# Mutating a minibinder against a DUF3781 domain-containing protein

The target was a DUF3781 domain-containing protein from the Terrabacteria group.

Target sequence: MKKLIENLDKLHTTELGKIRILRNLEIENTDVVGYCKTIIKDPLSTITEKGKNFYISKADITLTVNKHSYTIITAHKKK

Starting binder: DNLGVSAKELNRAVDEILAETLPDFQKLAKRLGDRELRRVFRRIFYRRYGGRYSPSAAELVYDTVEAEAMASL

A model of the two together, with the target as the first chain:
């Protein structure tokens, strides 16, 4: 299902989410939402839907996005 | 002013709550399926921490903690 990709214009994050994403991914990109959009659009990413969230994985990065509000909750690197 | 401090305080809370709960979360994950794990963990979270935050703040903190705890597995 490509519902997330069709609704990227609704993607956003919170002040908490911004802090978690920047630190957990070890990036200093001021456009956190734009960076996450590039990952979601990447054909090498895998998008899965589980419970209330989309999970977008590319390489060692995973994004967690609420599927109803399109809020980026957090991001992390796999071990 | 509380806007910037509030986000910083929630960020600190996520770190502290993960440190306090992650070992128990990982032990539960060895015995529980994904659905039951999340249900039990949510109940523990709200019992211990739910009174410390507004409902919307608690939900944001919980969602962040759960997502990062799952990532530790």
């Amino acid at each position: 299902m490509k519902k997330l990709i069709e609704n990227l214009d609704k993607l956003h994050t919170t002040e908490l989410g911004k802090i978690r994403i920047l630190r957990n991914l070890e990036i200093e990109n001021t456009d956190v939402v734009g960076y996450c959009k590039t990952i979601i659009k990447d054909p090498l990413s895998t998008i899965t839907e589980k419970g209330k969230n989309f999970y977008i994985s590319k390489a060692d990065i995973t994004l967690t996005v609420n599927k109803h509000s399109y809020t980026i909750i957090t991001a992390h690197k796999k071990k | 002013d509380n806007l910037g401090v509030s986000a910083k305080e929630l960020n600190r809370a996520v770190d502290e709550i993960l440190a306090e709960t992650l070992p128990d979360f990982q032990k539960l994950a060895k015995r529980l399926g994904d659905r039951e794990l999340r249900r039990v963990f949510r109940r523990i979270f709200y019992r211990r921490y739910g009174g410390r935050y507004s409902p919307s703040a608690a939900e944001l903190v919980y969602d962040t903690v759960e997502a990062e705890a799952m990532a530790s597995l």

Every structure and outcome here was computed rather than measured.

## Step 1: A71M

A71M was predicted to strengthen binding to the target. On binder helix 3, alanine had touched only target H76, while methionine also reached target T62 and A75. Its long, flexible side chain probably covered more of these strands. This design became the reference, the best so far and the basis for further mutations.

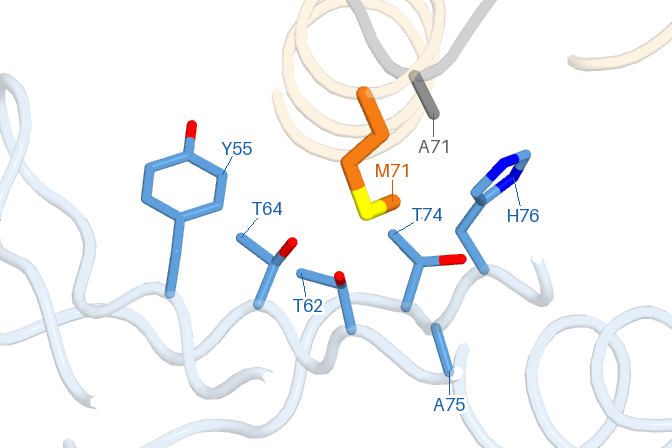
A71M near target T62, A75 and H76, with the old side chain gray, the new one orange and target residues blue. Here and below, any dashes link polar atoms that lie close in one sampled model; a bond that most other predictions lack is treated as absent in the text.

## Step 2: D63L, T64I, M71A

D63L, T64I and M71A were worth a look, because they greatly impaired predicted binding. No reliable complex emerged. The mutations removed the acid paired with target K52 and reversed the methionine gain, either of which could have hurt.

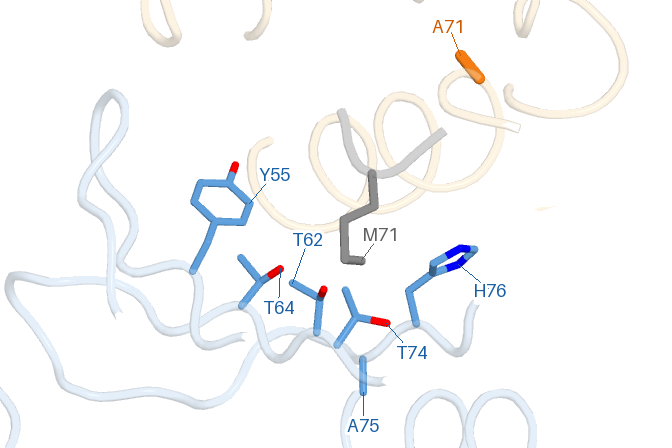
M71A, overlaid on the earlier pose, near target T62, A75 and H76.

## Step 3: P23G, D34E, T64V

Following P23G, D34E and T64V, the target was predicted to be bound about as well as by the reference, which stayed in place. Binder V64 added contact with target L16, while binder E34 touched target K50 without the former salt bridge. Binder position 23 had no lasting contact.

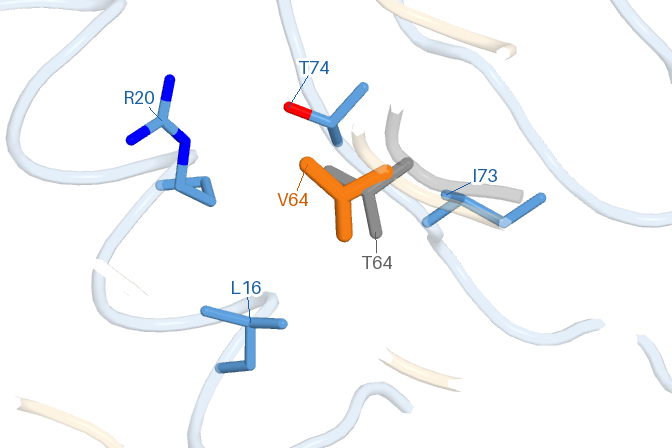
T64V near target L16 and R20.

## Step 4: D15H, E68D, M71F

D15H, E68D and M71F weakened predicted binding, and the binder sat differently. Its H15 lacked the salt bridges to target R20 and R23. The shorter D68 still paired with target R20 but lost hydrogen bonds to target N24 and T74. Binder F71 lay against target R20 and R23 instead of the strands.

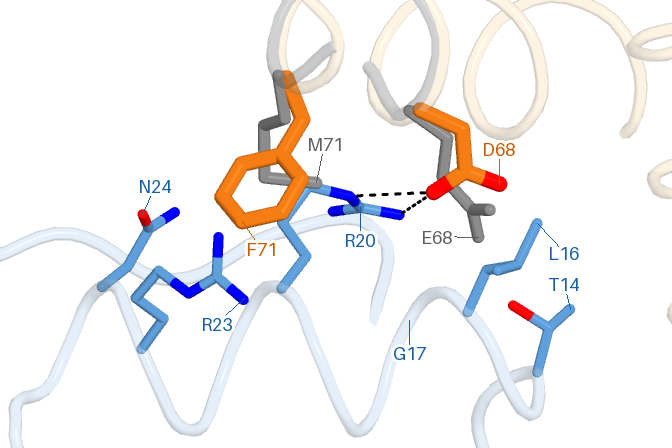
M71F and E68D near target L16, R20 and R23, with the old binder overlaid on the new pose.

## Step 5: A7F, Y62D, M71N

A7F, Y62D and M71N deserved attention because they severely impaired modelled binding. The binder could not be placed reliably. Added bulk beside target E15, a new charge near target K52 or a shorter, polar replacement for methionine might each have contributed.

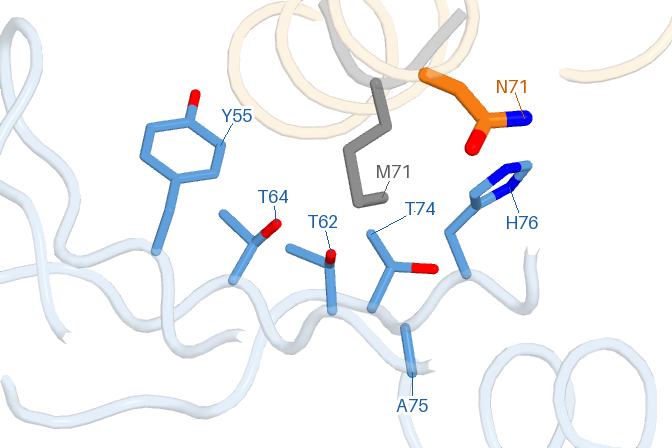
M71N, overlaid on the earlier pose, near target T62, A75 and H76.

## Step 6: N11S

After N11S, the target was expected to be bound about as well as before, and the mutation was not kept. On binder helix 1, serine lost contact with target I19 but preserved the hydrogen bonds to target R20, suggesting that the lost packing was dispensable.

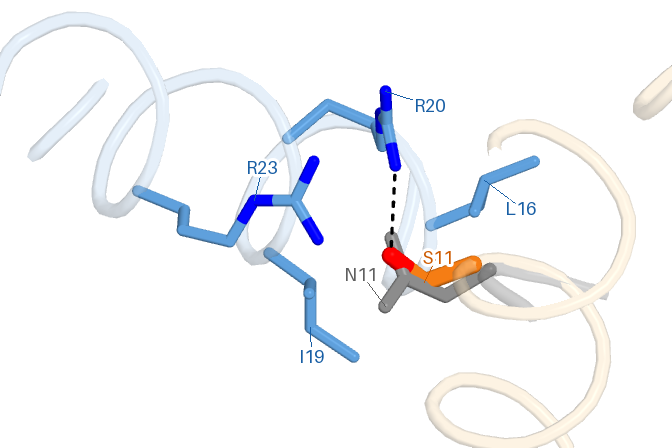
N11S near target I19 and R20.

## Step 7: V14D

V14D sharply weakened predicted binding and left no trustworthy pose. On binder helix 1, valine had rested against target R20. An acid can pair with arginine, but this position probably needed nonpolar packing against the arginine's carbon chain, where burying a charge would be costly.

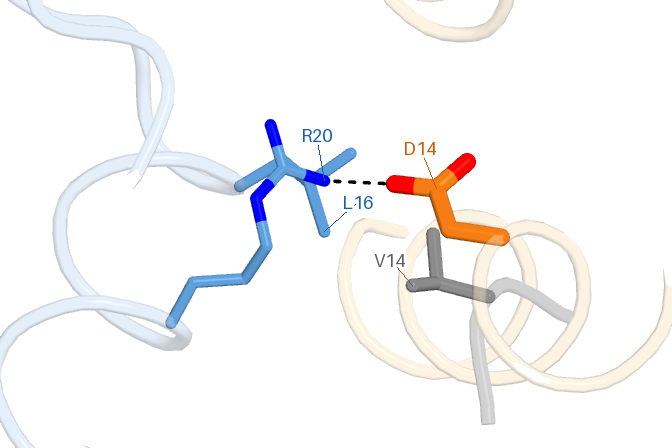
V14D near target L16 and R20.

## Step 8: A7H, D63E, E68K

A7H, D63E and E68K merited a look, because predicted binding fell steeply. No dependable complex was obtained. Binder E68 had bridged to target R20 and hydrogen-bonded to target N24 and T74. Lysine there plausibly repelled the arginine, although its effect was not isolated.

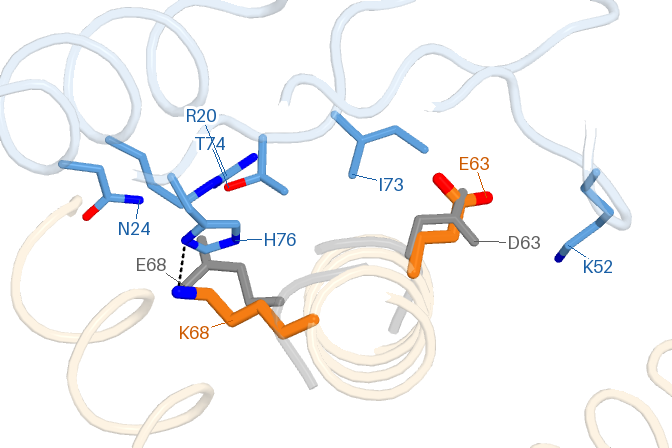
E68K and D63E near target R20, N24, K52 and T74.

## Step 9: V14I, D15F, L60F

Following V14I, D15F and L60F, the target was predicted to be bound far worse than by the reference. The binder's placement was uncertain. Its F15 could not form salt bridges with target R20 and R23, and three larger side chains may have crowded the target helix bearing L16.

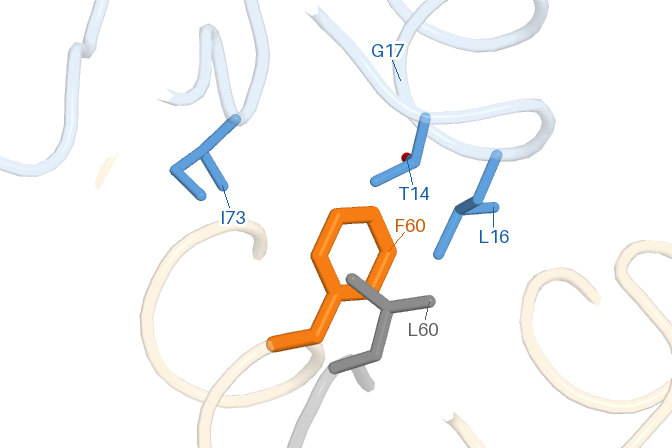
L60F, overlaid on the earlier pose, near target T14 and L16.

## Step 10: T64V

T64V left predicted binding essentially unchanged and was not retained. Replacing a hydroxyl with a methyl on binder helix 3 preserved packing against target R20 and added target L16. Elsewhere, binder N11 lost its backbone hydrogen bond to target R20, and target K52 switched partners from binder D63 to E66.

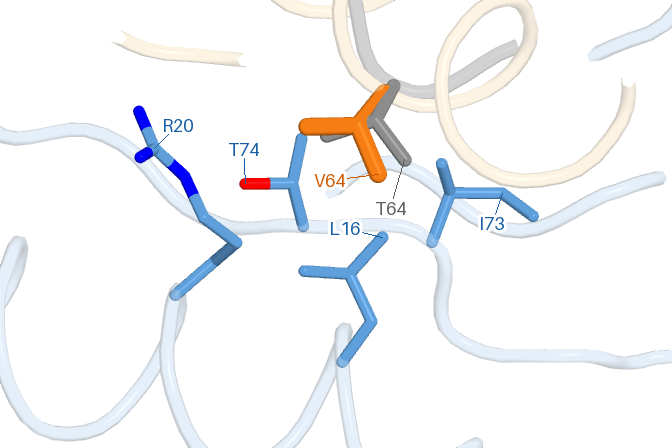
T64V near target L16, R20, I73 and T74.

## Step 11: D1G, R38S, E68Y

D1G, R38S and E68Y were instructive because they greatly impaired computed binding. Binder Y68 kept none of glutamate's bonds to target R20, N24 and T74. That loss seemed the likeliest cause, since binder D1 had made no stable contact and R38 had only grazed target K50 and G51.

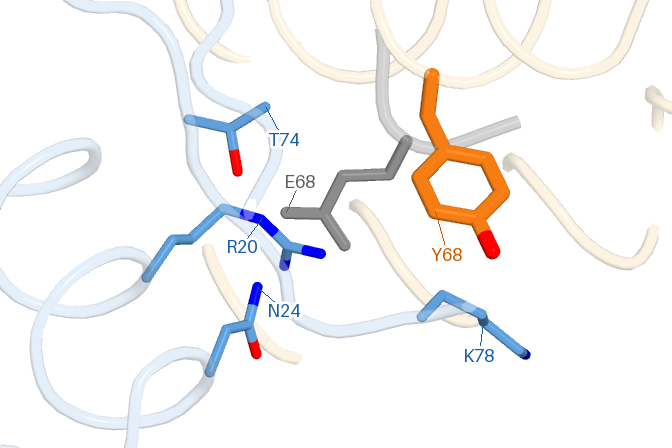
E68Y near target R20, N24 and T74.

## Step 12: L3A, R35A, T64I

With L3A, R35A and T64I, the target was expected to be bound about as well as by the reference, which was kept. Binder positions 3 and 35 made no persistent contacts. Isoleucine fitted against target L16, R20 and T74, suggesting that T64I alone did not explain step 2.

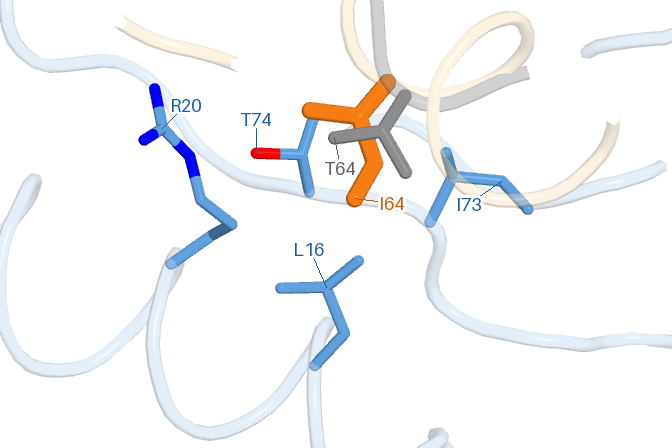
T64I near target L16, R20 and T74.

## Step 13: N11D, E66L, M71A

N11D, E66L and M71A greatly weakened predicted binding. Binder D11 formed salt bridges with target R20 and R23, but binder A71 only brushed target H76, and position 66 lost its light contact with target K52 and N53. The new charge pairs apparently could not offset these losses.

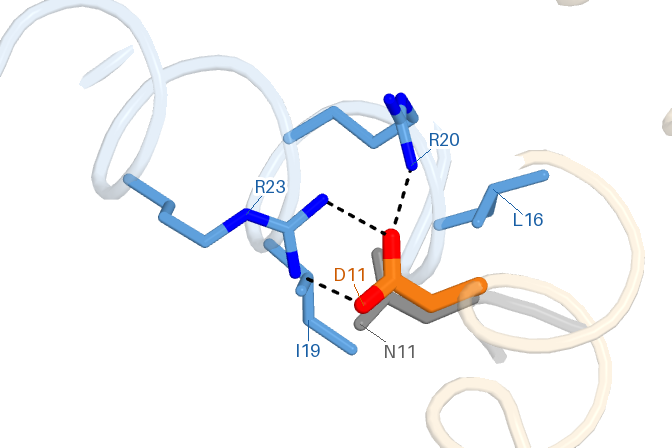
N11D near target I19, R20 and R23.

## Step 14: D1S, G51S, T64V

D1S, G51S and T64V were worth a look, because they improved predicted binding. All three entered the new reference. Binder V64 and V14 both gained contact with target L16, while binder M71 lost target A75. Neither serine steadily touched the target, and T64V alone had been neutral, so the contacts did not explain the gain.

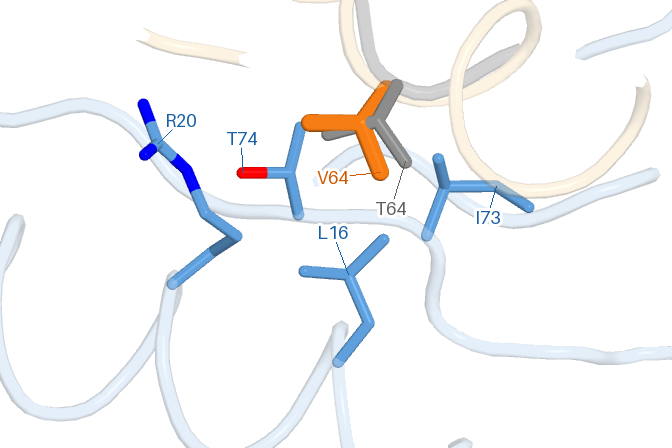
T64V beside target L16 and R20.

## Step 15: L10P, L18E, V64P

Following L10P, L18E and V64P, the target was predicted to be bound much worse than by the reference. No reliable pose remained. Binder L10 and V64 had both contacted target L16, and proline, lacking a backbone amide hydrogen, probably disrupted their helices. The effect of L18E could not be separated.

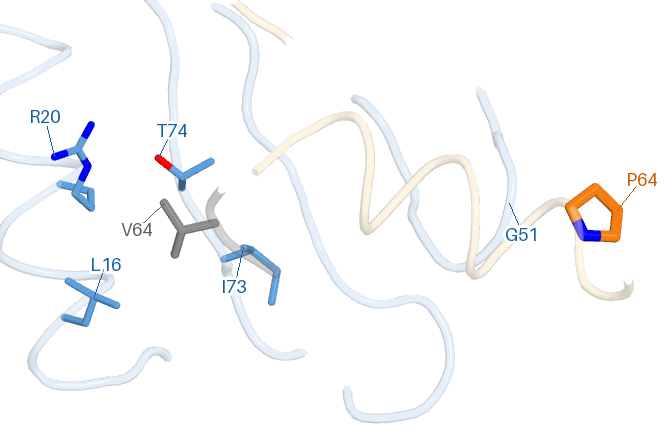
V64P, overlaid on the earlier pose, near target L16 and R20.

## Step 16: K8E, N11S, E66Y

K8E, N11S and E66Y left modelled binding about the same and were not adopted. Binder E8 lay against target I19, S11 hydrogen-bonded to target R20 and R23, and Y66 skimmed target N53 and Y55. Binder V14 lost target L16, perhaps offsetting the added contacts.

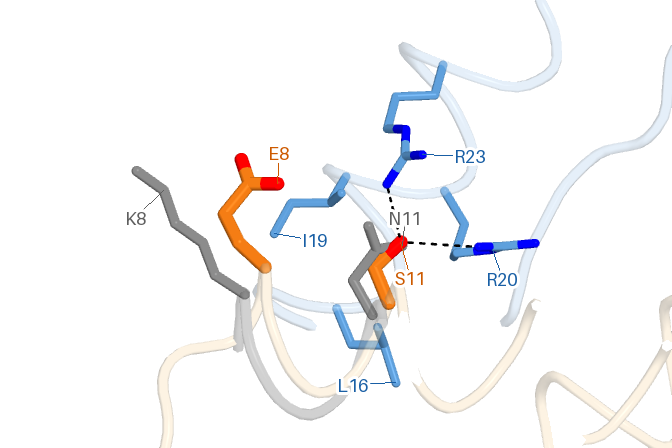
N11S and K8E near target I19, R20 and R23.

## Step 17: E66V

E66V deserved a look, because it impaired predicted binding. On binder helix 3, glutamate had only lightly touched target K52 and N53, and valine made no lasting contact. Lost charge seemed an incomplete explanation, since tyrosine had been tolerated alongside other mutations. Valine's lower helix propensity may have mattered, as may binder N11's lost backbone hydrogen bond to target R20.

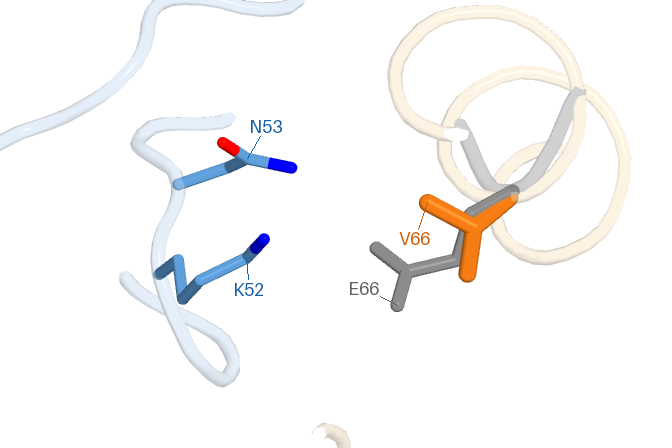
E66V near target K52 and N53.

## Step 18: N11D, L60I, A67E

After N11D, L60I and A67E, the target was expected to be bound about as well as by the reference, which stood. Binder D11 paired with target R20 and R23, I60 touched target L16 instead of T14, and binder E67 hydrogen-bonded to target N53 and Y55. Binder D63 lost target K52 and I73, possibly cancelling those gains.

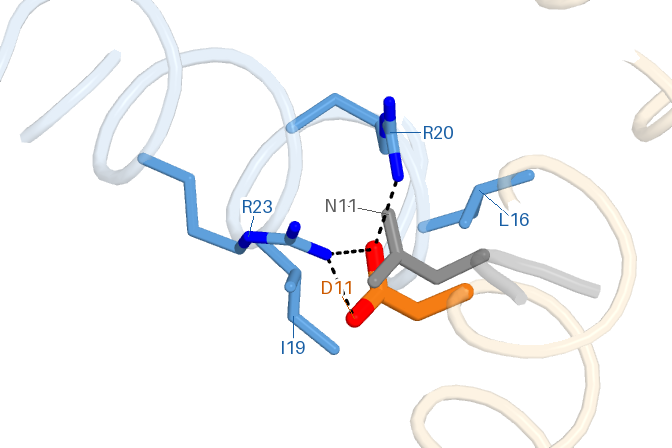
N11D beside target I19, R20 and R23.

## The final design

The best design came from step 14 and carried D1S, G51S, T64V and A71M. Its predicted binding was far better than the starting binder's.

Final binder: SNLGVSAKELNRAVDEILAETLPDFQKLAKRLGDRELRRVFRRIFYRRYGSRYSPSAAELVYDVVEAEAMMSL

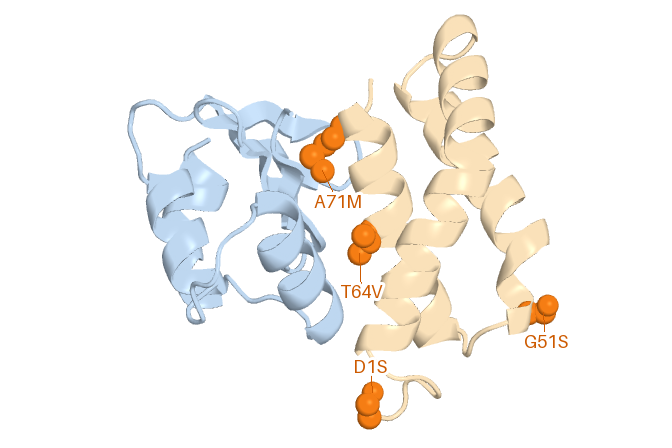
The final complex, with the target pale blue, the binder pale orange and side chains changed from the start as orange spheres.

## What this target wanted from a binder

The predictions favored surrounding target R20 with both acids and nonpolar side chains. Binder D15 and E68 supplied the salt bridges, with E68 also bonding to target N24 and T74, although neither was mutated alone. Binder L10, V14 and V64 covered target L16, and both valines also lay against the arginine. Methionine at binder position 71, reaching target T62 and H76, gave the only gain traced to a single mutation.

Binder position 64 tolerated threonine, valine or isoleucine, and position 11 accepted small hydrogen-bonding side chains. The predictions disfavored aspartate at binder position 14 and valine at 66, along with combinations that replaced D15, E68 or M71 or put proline into the contacting helices.